The target is a DUF218 domain-containing protein from Actinomycetes: MTAARAVLYPKVDSPGQVNAVVVVAGAADDRYVYARHLAETGVADRVLVSQPSPSGDKSYSASINAYCANSPVVARDGRRIQIECFEPDVSTTEGEATDATRIARERGYDSLLVVTYWGHVSRVRIYFEQCFDGPVYVTDTPRPLSKSRKDALLHETGGYFKAFLKPAC

The starting binder is a nanobody: QVQLVESGGGLVQAGGSLRLSCAASGSTSSIFSMGWYRQAPGKQRDFLAVIDKYGATTYADSVKGRFTISRDNAKNTAYLQMNSLKVEDTAVYYCAAQDVFGNTFDYWGQGTQVTVSS

The site is largely helical. Target residues from D30 to T41 mix charged and nonpolar side chains, S63, A66 and Y67 form another helical patch, and loops supply N70, R76, P142 and R143. Numbering is sequential along each chain, with no antibody scheme. All structures and binding effects here come from computation, not experiment. Each step modifies the baseline, the best design so far.

The first step, Q98→E in CDR3, ranks far lower than the start. The glutamine hydrogen-bonds to target R76. Glutamate might seem a natural partner for arginine, but the variant cannot be placed reliably on the target, so no contacts explain the drop.

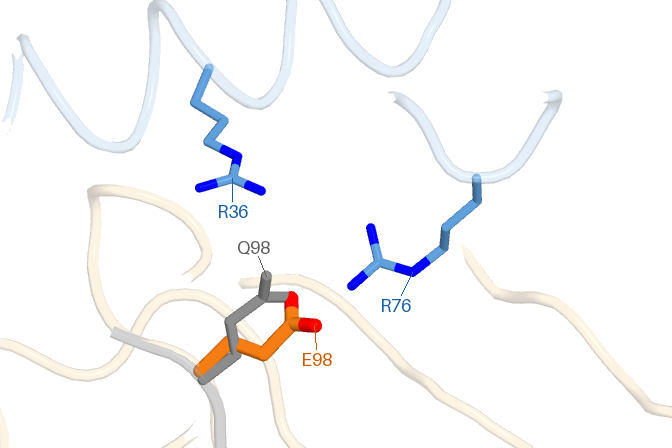
Q98→E overlaid on the baseline pose, with the old side chain gray, the new one orange and target R36 and R76 blue. Each close-up shows one of several predicted models, with close polar atoms joined by dashes; the discussion ignores those that don't recur across predictions.

Y54→R in CDR2 has a strongly negative predicted effect. The tyrosine lies against target V33, Y34, H37 and P142 and hydrogen-bonds to D30. Arginine yields no dependable pose, perhaps because a flexible, charged chain replaces that broad ring poorly.

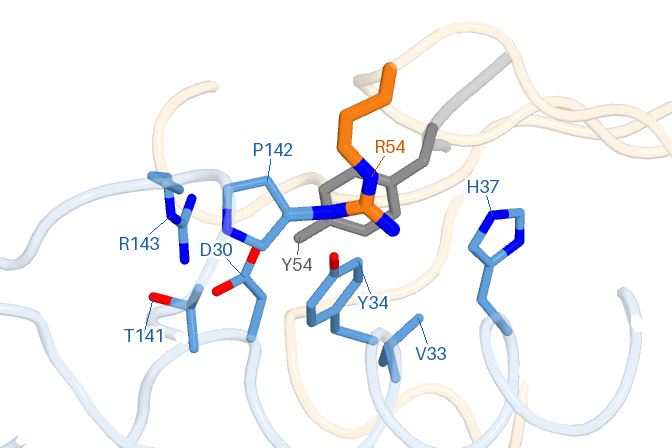
Y54→R with target D30, V33, Y34, H37 and P142.

Combining F32→W, V50→M and Q98→H ranks far lower. In the baseline, F32 of CDR1 rests on target R36, H37 and E40, while V50 and Q98 meet target R76. The new complex is too uncertain to show which substitution matters.

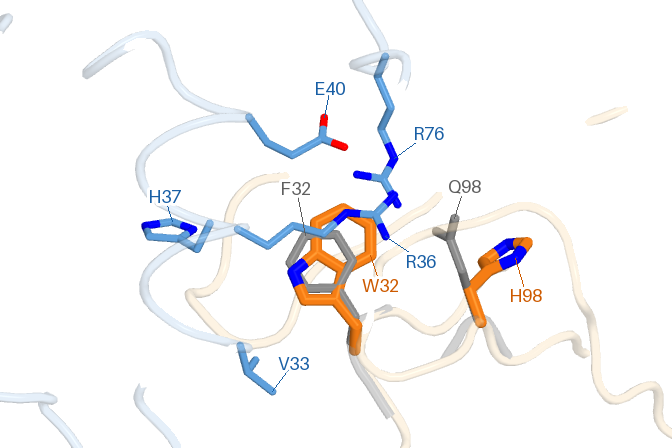
F32→W and Q98→H overlaid on the baseline pose, near target R36, H37, E40 and R76.

For F32→Y, V50→N and N103→Y, the predicted effect is strongly negative. Besides altering two packing residues, this removes the asparagine that hydrogen-bonds to the target backbone at P72 and V74. No trustworthy pose emerges.

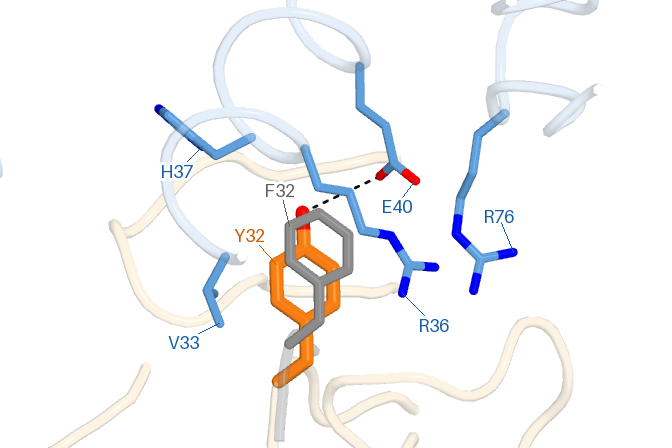
F32→Y beside target R36, H37 and E40.

The step with D52→S, K53→Y and V100→W ranks far lower. Originally, D52 hydrogen-bonds to target H37, K53 forms a salt bridge with target D30, and V100 sits against target V33 and R36. Lost polar pairing or added bulk could be responsible, but the variant's placement is unresolved.

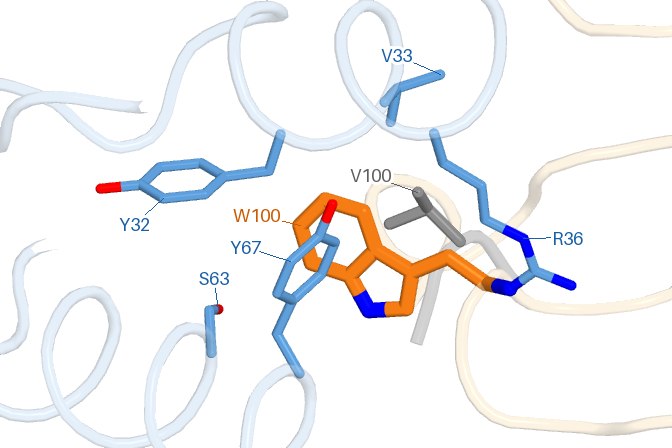
V100→W among target Y32, V33, R36 and Y67.

S29→Y, Y54→L and D99→E together have a large negative predicted effect. Binder S29 and D99 only graze the target, so losing the well-connected Y54 ring is a plausible cause, though there is no credible pose to check.

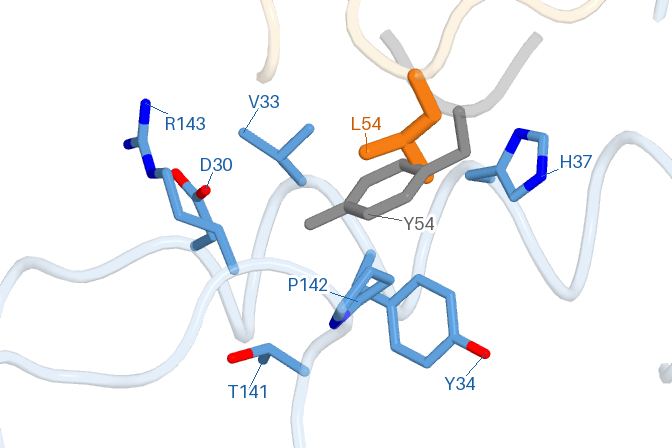
Y54→L with target D30, V33, Y34, H37 and P142.

On its own, F32→W ranks far lower. With no reliable pose, we can only infer that tryptophan is too large for the place phenylalanine occupies against target R36, H37 and E40.

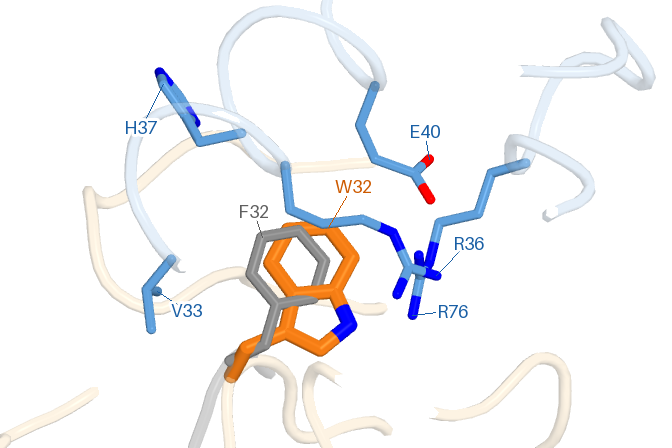
F32→W beside target V33, R36, H37 and E40.

With T58→H, D99→N and G102→S, the design ranks higher and becomes the baseline. Each position keeps its role: H58 in CDR2 leans on target R76, N99 skims target R36, and S102 retains a backbone hydrogen bond to that same R36. Binder V100 also gains packing against target Y67. That may help, but no single substitution can take the credit.

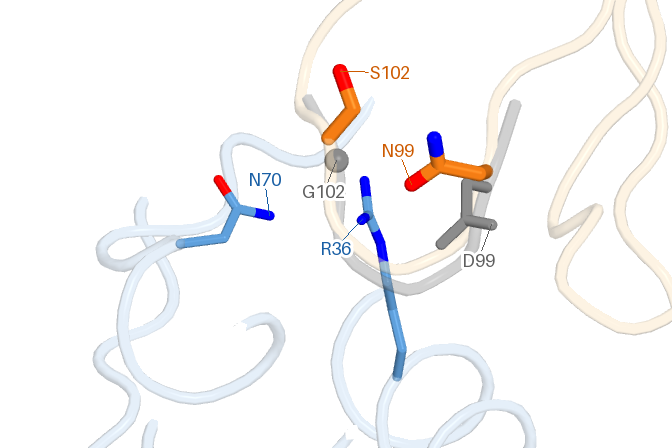
G102→S and D99→N near target R36 and N70.

The predicted effect of V50→S in CDR2 is positive, and the serine is carried forward. Valine presses against target R76, whereas serine hardly reaches it. A small polar neighbor may suit the charged arginine better, although the reduced contact does not itself explain the gain.

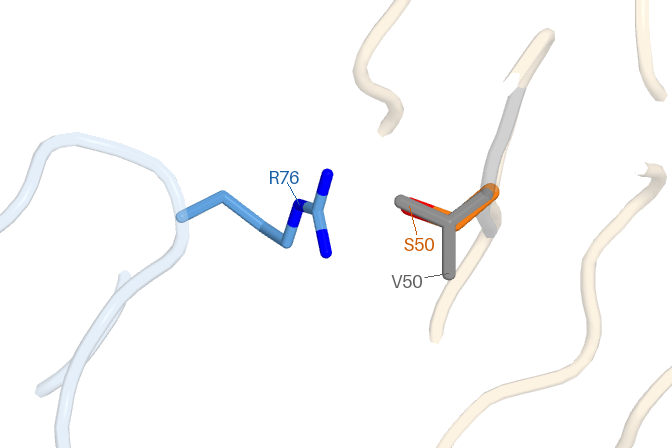
V50→S beside target R76.

Next, F32→L, K53→I, N103→P and T104→G rank higher as a set, and all four join the baseline. L32 keeps the packing against target V33, R36 and H37, but not E40. I53 gives up the salt bridge to target D30 and instead lies against target R143, possibly relieving the repulsion between lysine and that arginine. P103 loses hydrogen bonds to target N70, P72 and V74, and position 104 has no stable contact before or after.

Elsewhere, new hydrogen bonds involving backbone atoms link binder S29, Y54 and V100 to target R143, Y34 and N70, respectively, while some contacts go, including the bond from S102 to target R36. The contribution of each substitution cannot be separated.

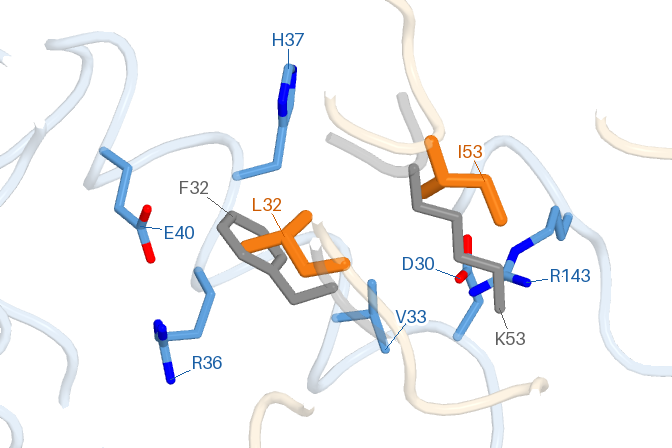
F32→L and K53→I with target D30, V33, R36, H37, E40 and R143.

D52→E ranks lower. Aspartate hydrogen-bonds to target H37, but the longer glutamate loses that bond and comes close to target E40, where like charges probably repel. Binder L32 also loses its packing against target V33 and H37, and new contacts from binder T28 and S29 apparently do not compensate.

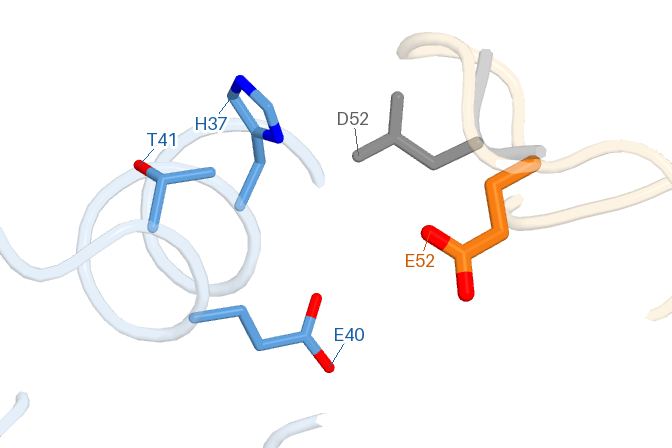
D52→E near target H37, E40 and T41.

For V100→Y in CDR3, the predicted effect is negative. The ring reaches target Y32 and keeps V33 and Y67, but packing against target R36 and the backbone hydrogen bond to N70 disappear. Binder S102 loses its own bond to target N70, suggesting that the extra bulk unsettles the loop.

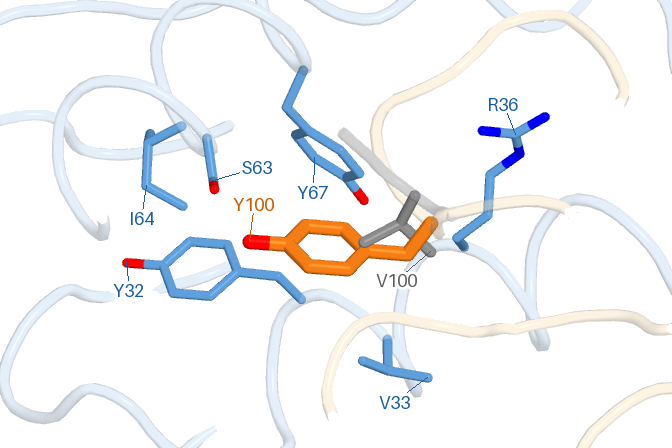
V100→Y among target Y32, V33, R36 and Y67.

S30→V in CDR1 ranks far lower. Serine only brushes target V33, while valine settles against target D29. Meanwhile, binder L32 loses target V33 and H37, and framework F47 loses target R76. The new contact seems to come at the expense of more useful ones.

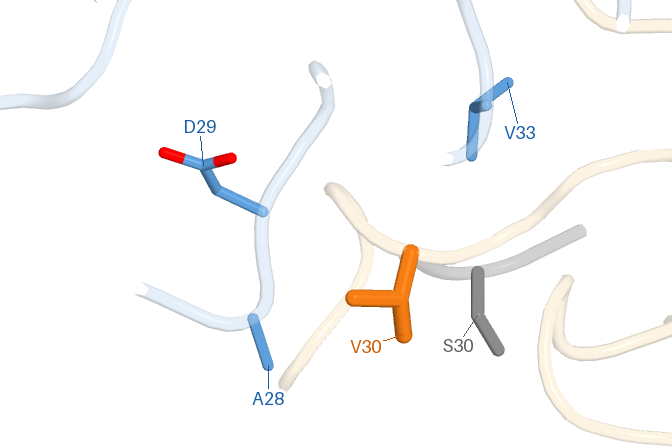
S30→V with target A28, D29 and V33.

Making D52→A, I53→K, Y54→E and A56→M together has a strongly negative predicted effect. CDR2 loses both the aspartate that bonds to target H37 and its tyrosine ring. Glutamate might also repel target D30, but the model offers no convincing arrangement to inspect.

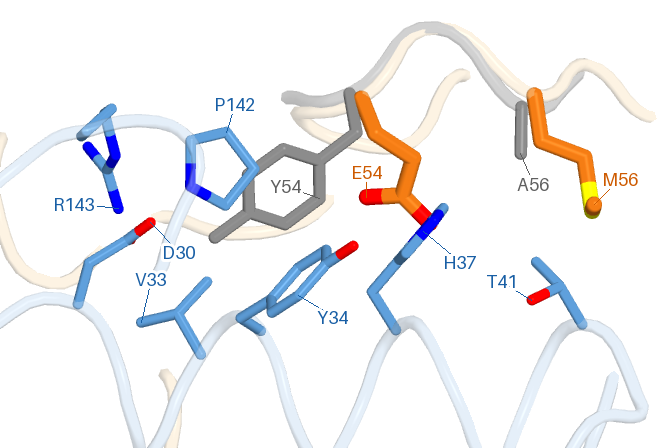
Y54→E and A56→M overlaid on the baseline pose, near target D30, Y34, H37 and T41.

S30→E ranks far below the baseline. A faint contact with target V33 gives way to a faint one with target S63, and binder Y54 and V100 lose their hydrogen bonds to target Y34 and N70. Since valine also fares badly here, the loop's seating may depend on a small polar residue.

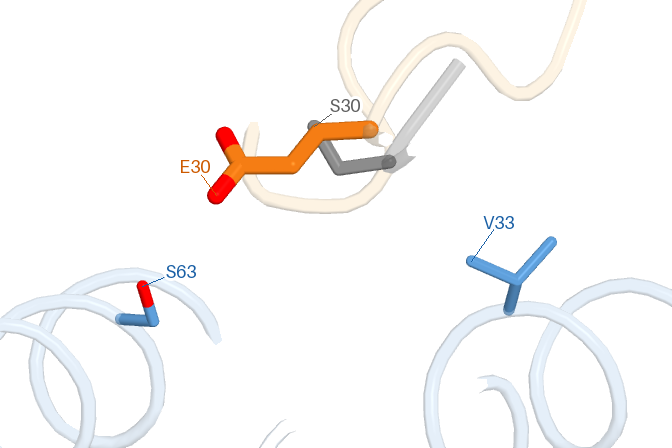
S30→E with target V33 and S63.

The predicted effect of F101→I in CDR3 is large and negative. Phenylalanine nestles against target Y32, S63 and Y67, while the isoleucine variant has no well-defined pose. Hydrophobicity alone appears insufficient, and the flat ring may matter beside these tyrosines.

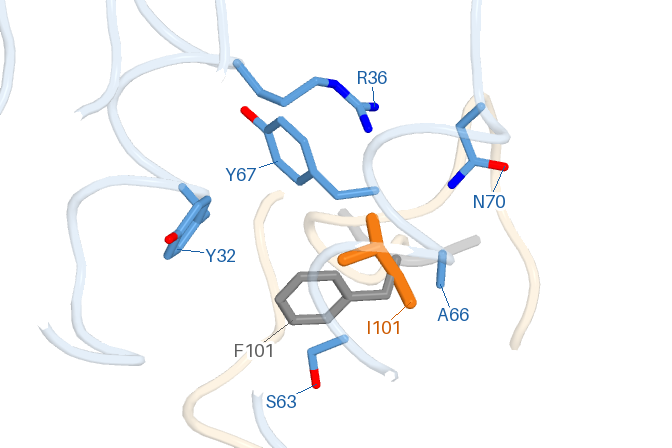
F101→I overlaid on the baseline pose, near target Y32, S63 and Y67.

Together, Y54→I, H58→E and V100→M rank far lower. I54 still touches target Y34, H37 and P142 but lacks the hydroxyl that bonds to target D30. E58 makes no lasting contact despite being opposite in charge to target R76. M100 keeps valine's packing but loses the backbone bond to target N70. The whole binder shifts, making the cause hard to assign.

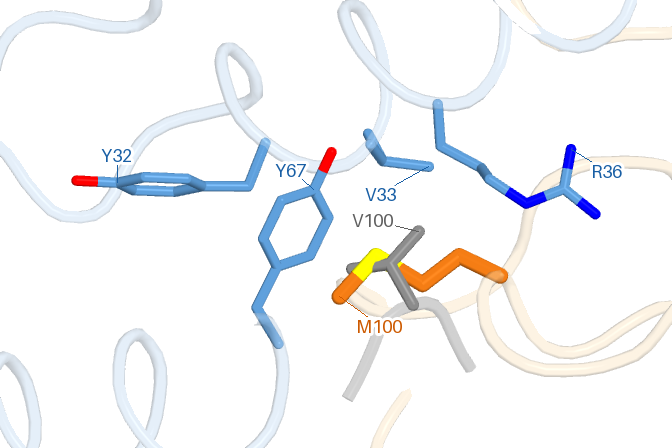
V100→M among target Y32, V33, R36 and Y67.

L32→I, D52→S, Q98→P and F101→Y have a strongly negative predicted effect. They alter the binder's contacts around target H37 and Y67, and proline may constrain CDR3 at a position that now only skims target R36 and E40. The pose is too uncertain to distinguish these possibilities.

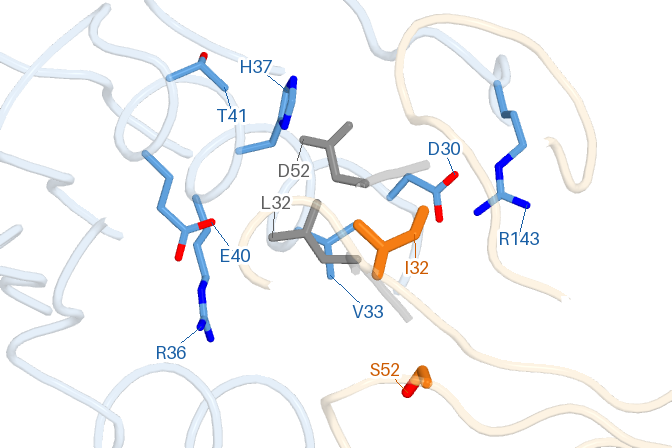
L32→I and D52→S near target V33, R36, H37 and E40.

The best design overall ranks far higher than the start and has a confidently predicted interface. It carries F32→L, V50→S, K53→I, T58→H, D99→N, G102→S, N103→P and T104→G.

Its sequence is: QVQLVESGGGLVQAGGSLRLSCAASGSTSSILSMGWYRQAPGKQRDFLASIDIYGATHYADSVKGRFTISRDNAKNTAYLQMNSLKVEDTAVYYCAAQNVFSPGFDYWGQGTQVTVSS

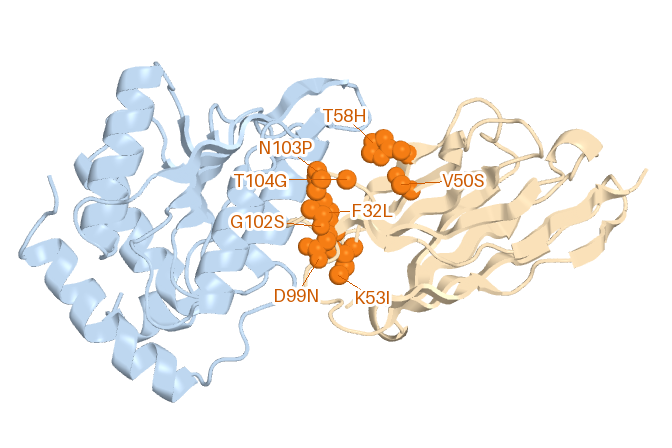
The final complex, with the target pale blue, the binder pale orange and side chains that differ from the start as orange spheres.

Against this target, the predictions favor two aromatic anchors on the binder: Y54, with its ring against target V33, Y34, H37 and P142 and a hydrogen bond to D30, and F101, beside target Y32 and Y67. Modest nonpolar side chains at binder positions 32 and 100 cover target V33 and R36, and a short aspartate at 52 reaches target H37. Target R76 is met by binder Y37, F47 and H58, with serine preferred over valine at 50. Isoleucine at 53 appears to suit target R143, though it is favored only as part of a group.

The predictions argue against larger rings at binder positions 32 and 100, losing the rings at 54 and 101, glutamate at 52 or 98, and valine or glutamate in place of S30.